# Fitting a nanobody to a four-helix bundle

The nanobody covered a mostly helical surface on its target, a four-helix bundle protein from Acidobacteriota. There, the target's N-terminal helix and a later stretch of chain presented hydrophobic side chains among arginines and acidic residues.

Target sequence: MAAPELLERTHVFALAVLRFCRRLPHSPEAREAAAQLRRAANSVRSNYRAARRGRSRAEFQAKLGIVFEEADECAGWLEYLRDGNIRHDPALVEEARALARIFAKAVKTTRANTIRLRNLPSS

Starting nanobody: QVQLQESGGGLVQAGGSLRLSCAASGRLFIVRAMGWFRQAPGKEREFVAAVNTDSGKTYNADSVKGRFTISRDNAKNTVSLQMNSLKPEDTAVYYCAATRVFSVDDEDYDYWGQGTQVTVSS

Here is the predicted structure of the unmutated complex.
Amino acid sequence: MAAPELLERTHVFALAVLRFCRRLPHSPEAREAAAQLRRAANSVRSNYRAARRGRSRAEFQAKLGIVFEEADECAGWLEYLRDGNIRHDPALVEEARALARIFAKAVKTTRANTIRLRNLPSS
Amino acid sequence: QVQLQESGGGLVQAGGSLRLSCAASGRLFIVRAMGWFRQAPGKEREFVAAVNTDSGKTYNADSVKGRFTISRDNAKNTVSLQMNSLKPEDTAVYYCAATRVFSVDDEDYDYWGQGTQVTVSS
């Protein structure tokens, strides 16, 4: 998936999470989950934007790692809300998991590129 | 950007079947899911079914599970809703919708058709 499309995808994902959280009940457990889920989803959006603006390979790699972890956390909170019988959006769970897989692959690819560059002969 | 046009609505007796179609055109590469929503008089719009345009995975509302099947024909850019075992409570205006994020929440859908009336008589 091209980088501009992924910027859009992470943005609209964060907005969808925001809307999902607005529909949650106001019980203490739902409020806590909503706060964590909103933080994680916004972190996916903001850290991916930051990764695209990074000036070094190391910064890019670090930001992608954070994006992966936060996307995975989004999936975890959505599953928690499902399994706790609070609210379930099966499509949004699938999207969070898809983003986590995308960024897991991106982290792996970036790590492989770093190893190759370290092993290149100096001229 | 994305234009949607429904067809196939009409009047049908309870127990009958009907197939709705939605033709999509425009910037389709931004669409992550397409789905069907419905609104009966005096009721809020509700989710019926959706399909992920990448994976092909589908979700149905519990109220139509086992009776309605959403399918997608990528070659023709159409999404269909096969409605079987129709009941009077299925009477509603049915809307095709498309979104940039896979969701079952109508607020996440950016593009909407005009709607097609489905009436199920007893």

The binder's CDR1 lay against target R9, CDR2 met target P90, A91 and E94, and CDR3 spanned both stretches. Numbering is sequential along each chain and follows no antibody scheme. All structures and binding effects described here were computed rather than measured. Each variant was made from the best design so far, called the working design, and compared with it.

## 1. F102M

Predicted binding deteriorated after F102M. In CDR3, the phenylalanine had rested against target A91 and E94, whereas methionine kept only A91. Binder D106 also lost its salt bridge to target R23. The flexible methionine may have seated the loop less firmly, and it was not kept.

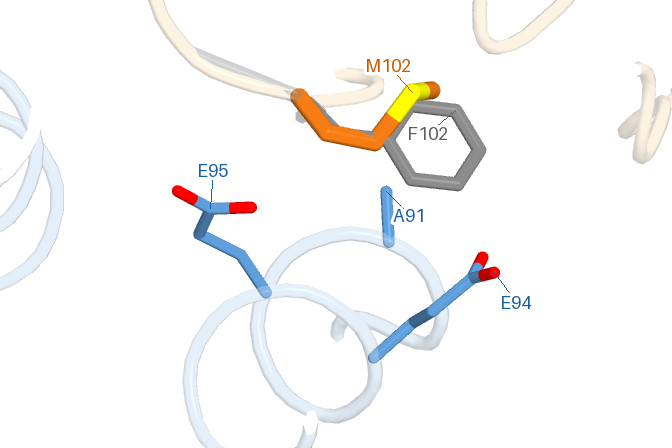
F102M beside target A91, E94 and E95, with the old side chain gray, the new one orange and target residues blue. These views use one predicted model apiece and draw its polar contacts as dashes; the text goes by what most predictions agree on, which may be fewer bonds.

## 2. R100L

The R100L variant was predicted to bind far less avidly than the working design. This CDR3 arginine had paired with target E8 and leaned on target V12; with leucine, the binder could not be placed reliably. Losing the charge pair plausibly contributed, and arginine stayed.

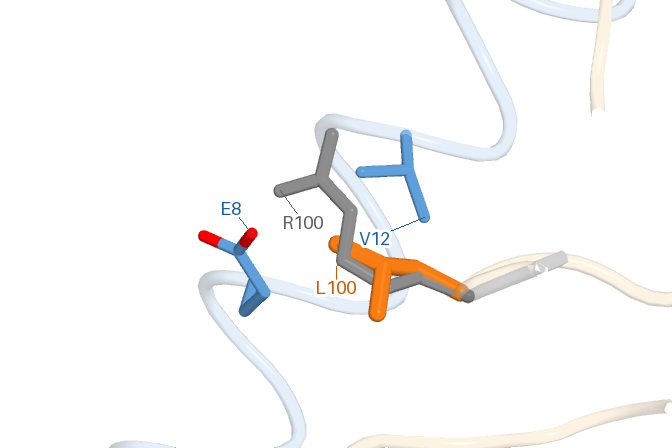
R100L with target E8 and V12.

## 3. F102L

In the model, F102L appeared to leave the nanobody far better at binding. Leucine kept the contacts with target A91 and E94, reached E95, and formed a hydrogen bond between its backbone and that of target L92. A compact, branched side chain probably let the loop settle closer to the helix than phenylalanine or methionine had. This variant became the working design.

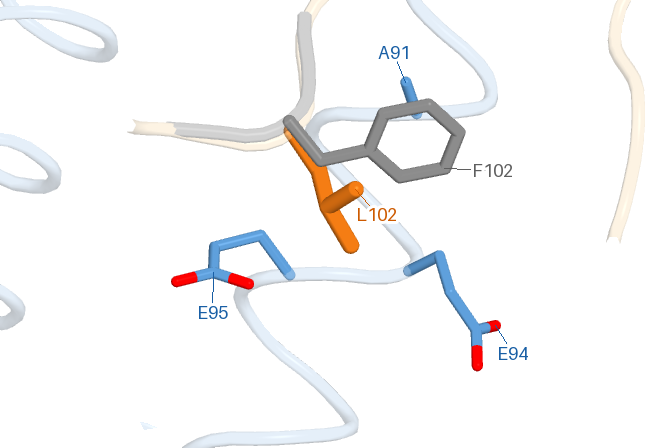
F102L with target A91, E94 and E95.

## 4. R100K

For the R100K variant, the prediction was about the same binding. Lysine preserved the salt bridge to target E8 but gave up the contact with V12. Binder N52 and Y59 gained hydrogen bonds to target E94, while binder L102 lost its backbone bond to target L92. These changes may have balanced out, and the working design kept arginine.

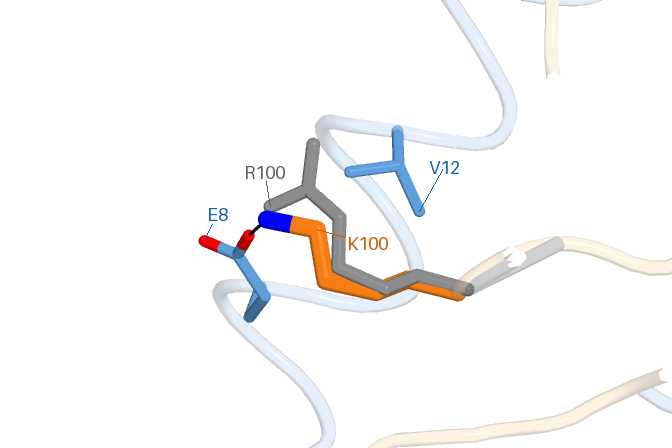
R100K beside target E8 and V12.

## 5. Y59I

Y59I was expected to weaken binding greatly. The CDR2 tyrosine had lain against target P90 and A91, and the variant yielded no trustworthy bound arrangement. Aromatic rings often stack well on proline, which the shorter isoleucine probably could not imitate. Tyrosine was retained.

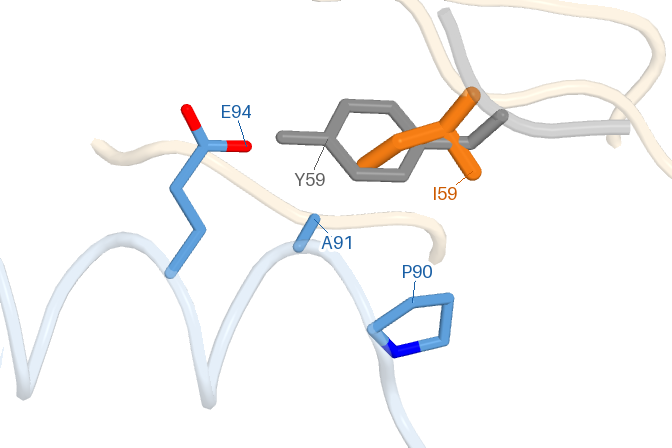
Y59I with target P90, A91 and E94.

## 6. L102Y

Computed binding deteriorated sharply after L102Y. Tyrosine still touched target A91 and E94 but lost the E95 contact and the backbone bond to L92, while binder Y59 lost touch with target A91. Its contacts matched those of the original phenylalanine, suggesting that a bulky ring held the loop away. Leucine stayed.

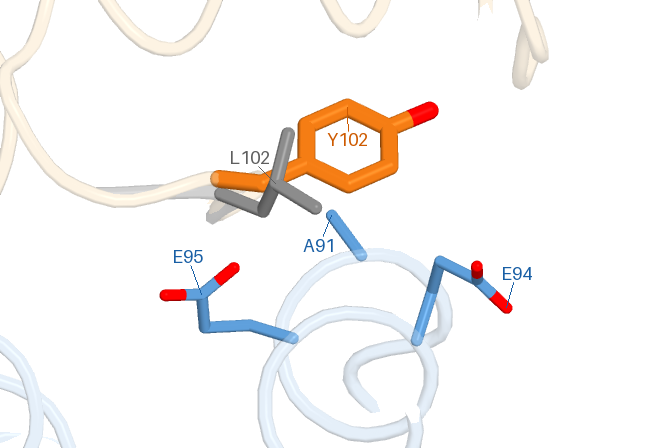
L102Y beside target A91, E94 and E95.

## 7. S103P

The S103P variant was predicted to bind much less avidly than the working design. The CDR3 serine had hydrogen-bonded to target D89, and no dependable complex emerged with proline. Proline lacks both a hydroxyl and a backbone NH, and it restricts the chain's shape; any of these could have mattered. It was discarded.

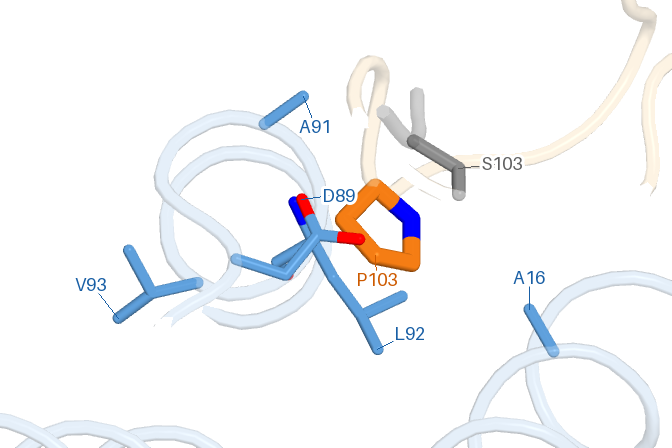
S103P laid onto the earlier design's pose, with target A16, D89, A91, L92 and V93.

## 8. V101I

In the model, V101I appeared to leave the nanobody far worse at binding. Both side chains at this CDR3 position touched target V12, F13, A16 and E95, but binder L102 lost its backbone bond to target L92. That alone hardly explained so large a drop. Perhaps the extra carbon crowded a site that valine already filled. Valine was kept.

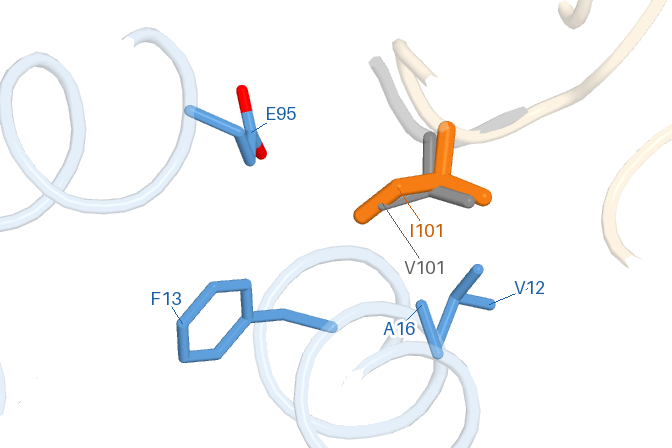
V101I among target V12, F13, A16 and E95.

## 9. S103T

With the S103T variant, predicted binding came out about the same. Threonine hydrogen-bonded to target D89 as serine had, suggesting that the hydroxyl was the useful feature and an added methyl was tolerated. Serine remained in the working design.

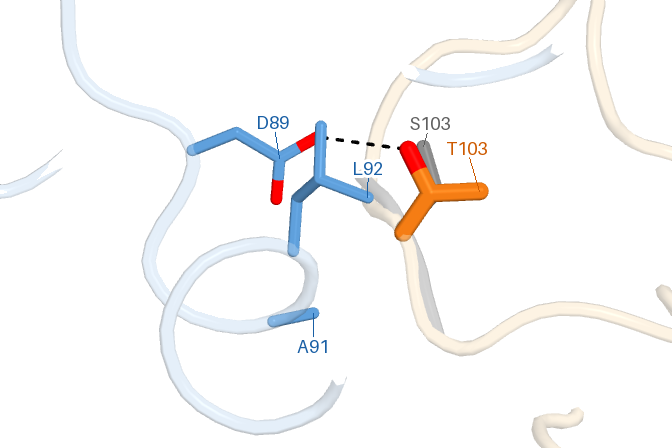
S103T with target D89, A91 and L92.

## 10. R32K

R32K was expected to weaken binding. The CDR1 arginine had rested against target R9 despite their shared positive charge, and lysine did likewise, so the contacts left the decline unexplained. Arginines can stack their flat guanidinium groups, a possible advantage over lysine. The substitution was dropped.

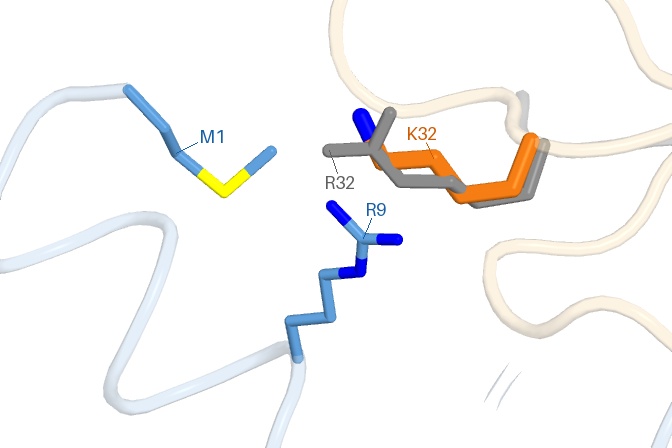
R32K near target M1 and R9.

## 11. R100P

Modelled binding deteriorated after R100P. Proline lost the salt bridge to target E8 and only grazed V12, and binder V101 lost contact with target E95. New hydrogen bonds from binder N52 and Y59 to target E94 apparently did not compensate. Positive charge again seemed useful here, though it was unclear why proline cost less than leucine had in the starting design. Arginine stayed.

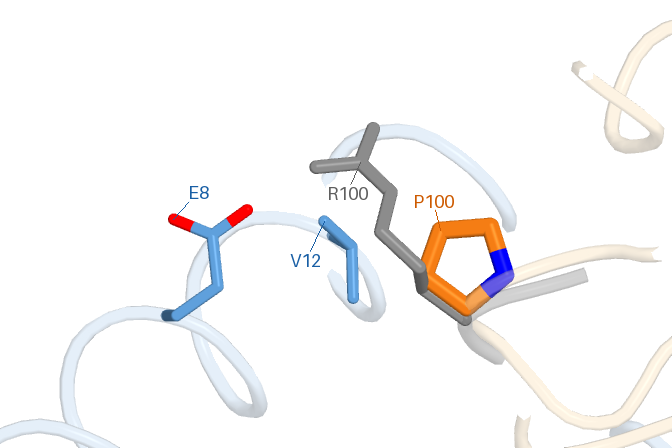
R100P with target E8 and V12.

## 12. S103R

The S103R variant was predicted to bind far less avidly than the working design. Arginine might in principle have replaced serine's hydrogen bond to target D89 with a salt bridge, but the binder's placement became uncertain. The site probably lacked room for so long a side chain, and serine was retained.

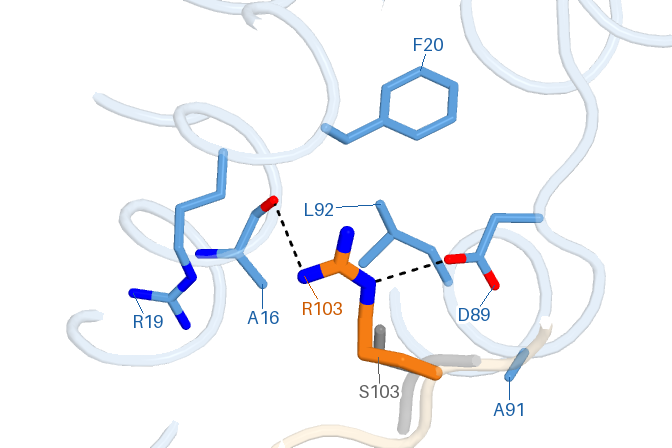
S103R among target A16, R19, F20, D89, A91 and L92.

## 13. V104T

In the model, V104T appeared to leave the nanobody better at binding. This CDR3 valine had nestled against target D89 and P90, with its backbone hydrogen-bonded to D89. Threonine, nearly identical in shape, preserved all this and added a side-chain hydrogen bond to D89. That gain seemingly outweighed the loss of the backbone bond between binder L102 and target L92. V104T joined F102L in the working design.

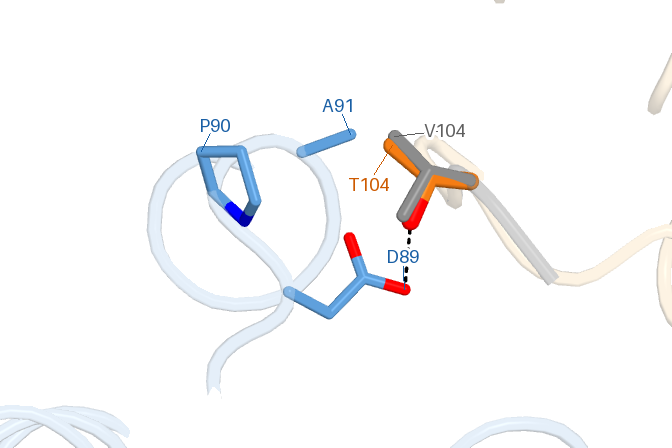
V104T with target D89, P90 and A91.

## 14. R32Q

For the R32Q variant, the prediction was weaker binding. Glutamine removed the like-charge pairing with target R9, stayed against it and hydrogen-bonded to it, while binder R100 gained packing against target E8. These favorable-looking changes did not account for the result. Arginine was kept.

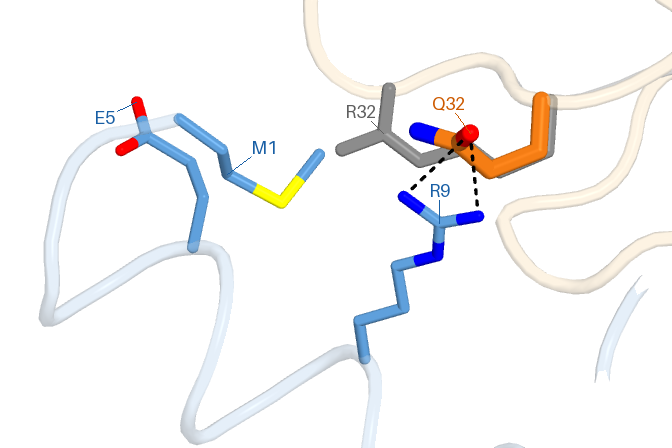
R32Q near target M1, E5 and R9.

## 15. V101M

V101M was expected to weaken binding severely. Valine had fitted among target V12, F13, A16 and E95, whereas methionine gave no convincing complex. As with isoleucine, a larger side chain probably overfilled the site, and the substitution was not carried forward.

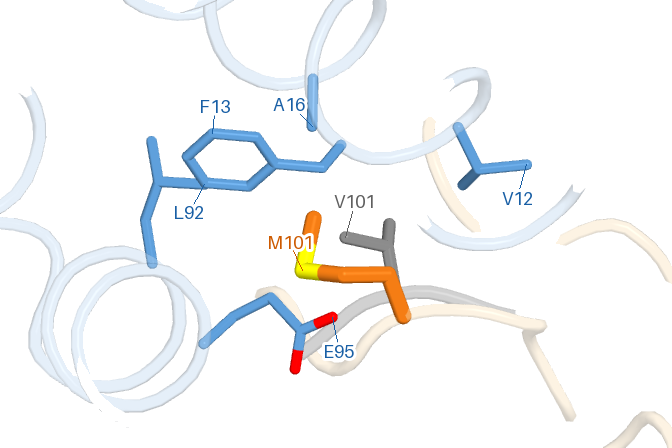
V101M among target V12, F13, A16, L92 and E95.

## The final design

The best design overall was F102L/V104T. It was predicted to bind far better than the starting nanobody, and its interface was modelled with confidence.

Final sequence: QVQLQESGGGLVQAGGSLRLSCAASGRLFIVRAMGWFRQAPGKEREFVAAVNTDSGKTYNADSVKGRFTISRDNAKNTVSLQMNSLKPEDTAVYYCAATRVLSTDDEDYDYWGQGTQVTVSS

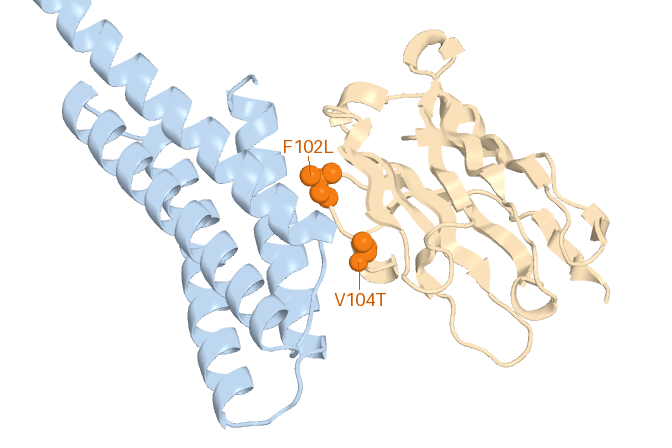
The final complex, with the target pale blue, the binder pale orange and the F102L/V104T side chains as orange spheres.

## What this target wants from a binder

The predictions favored a closely fitted CDR3: a positive charge at binder position 100 for target E8, valine at 101 for the hydrophobic patch at target V12, F13 and A16, and leucine at 102 against target A91, E94 and E95. Small hydroxyl-bearing residues suited target D89, with serine or threonine at binder position 103 and threonine at 104.

Outside CDR3, they favored binder Y59 against target P90, and binder R32 despite its like-charged neighbor. The binder's acidic run from D105 to D108 formed salt bridges with target R19, R22 and R23, although no substitution tested its importance.

The predictions argued against larger side chains at binder position 101, aromatics or methionine at 102, proline or arginine at 103, uncharged replacements at 100, isoleucine at 59, and lysine or glutamine at 32.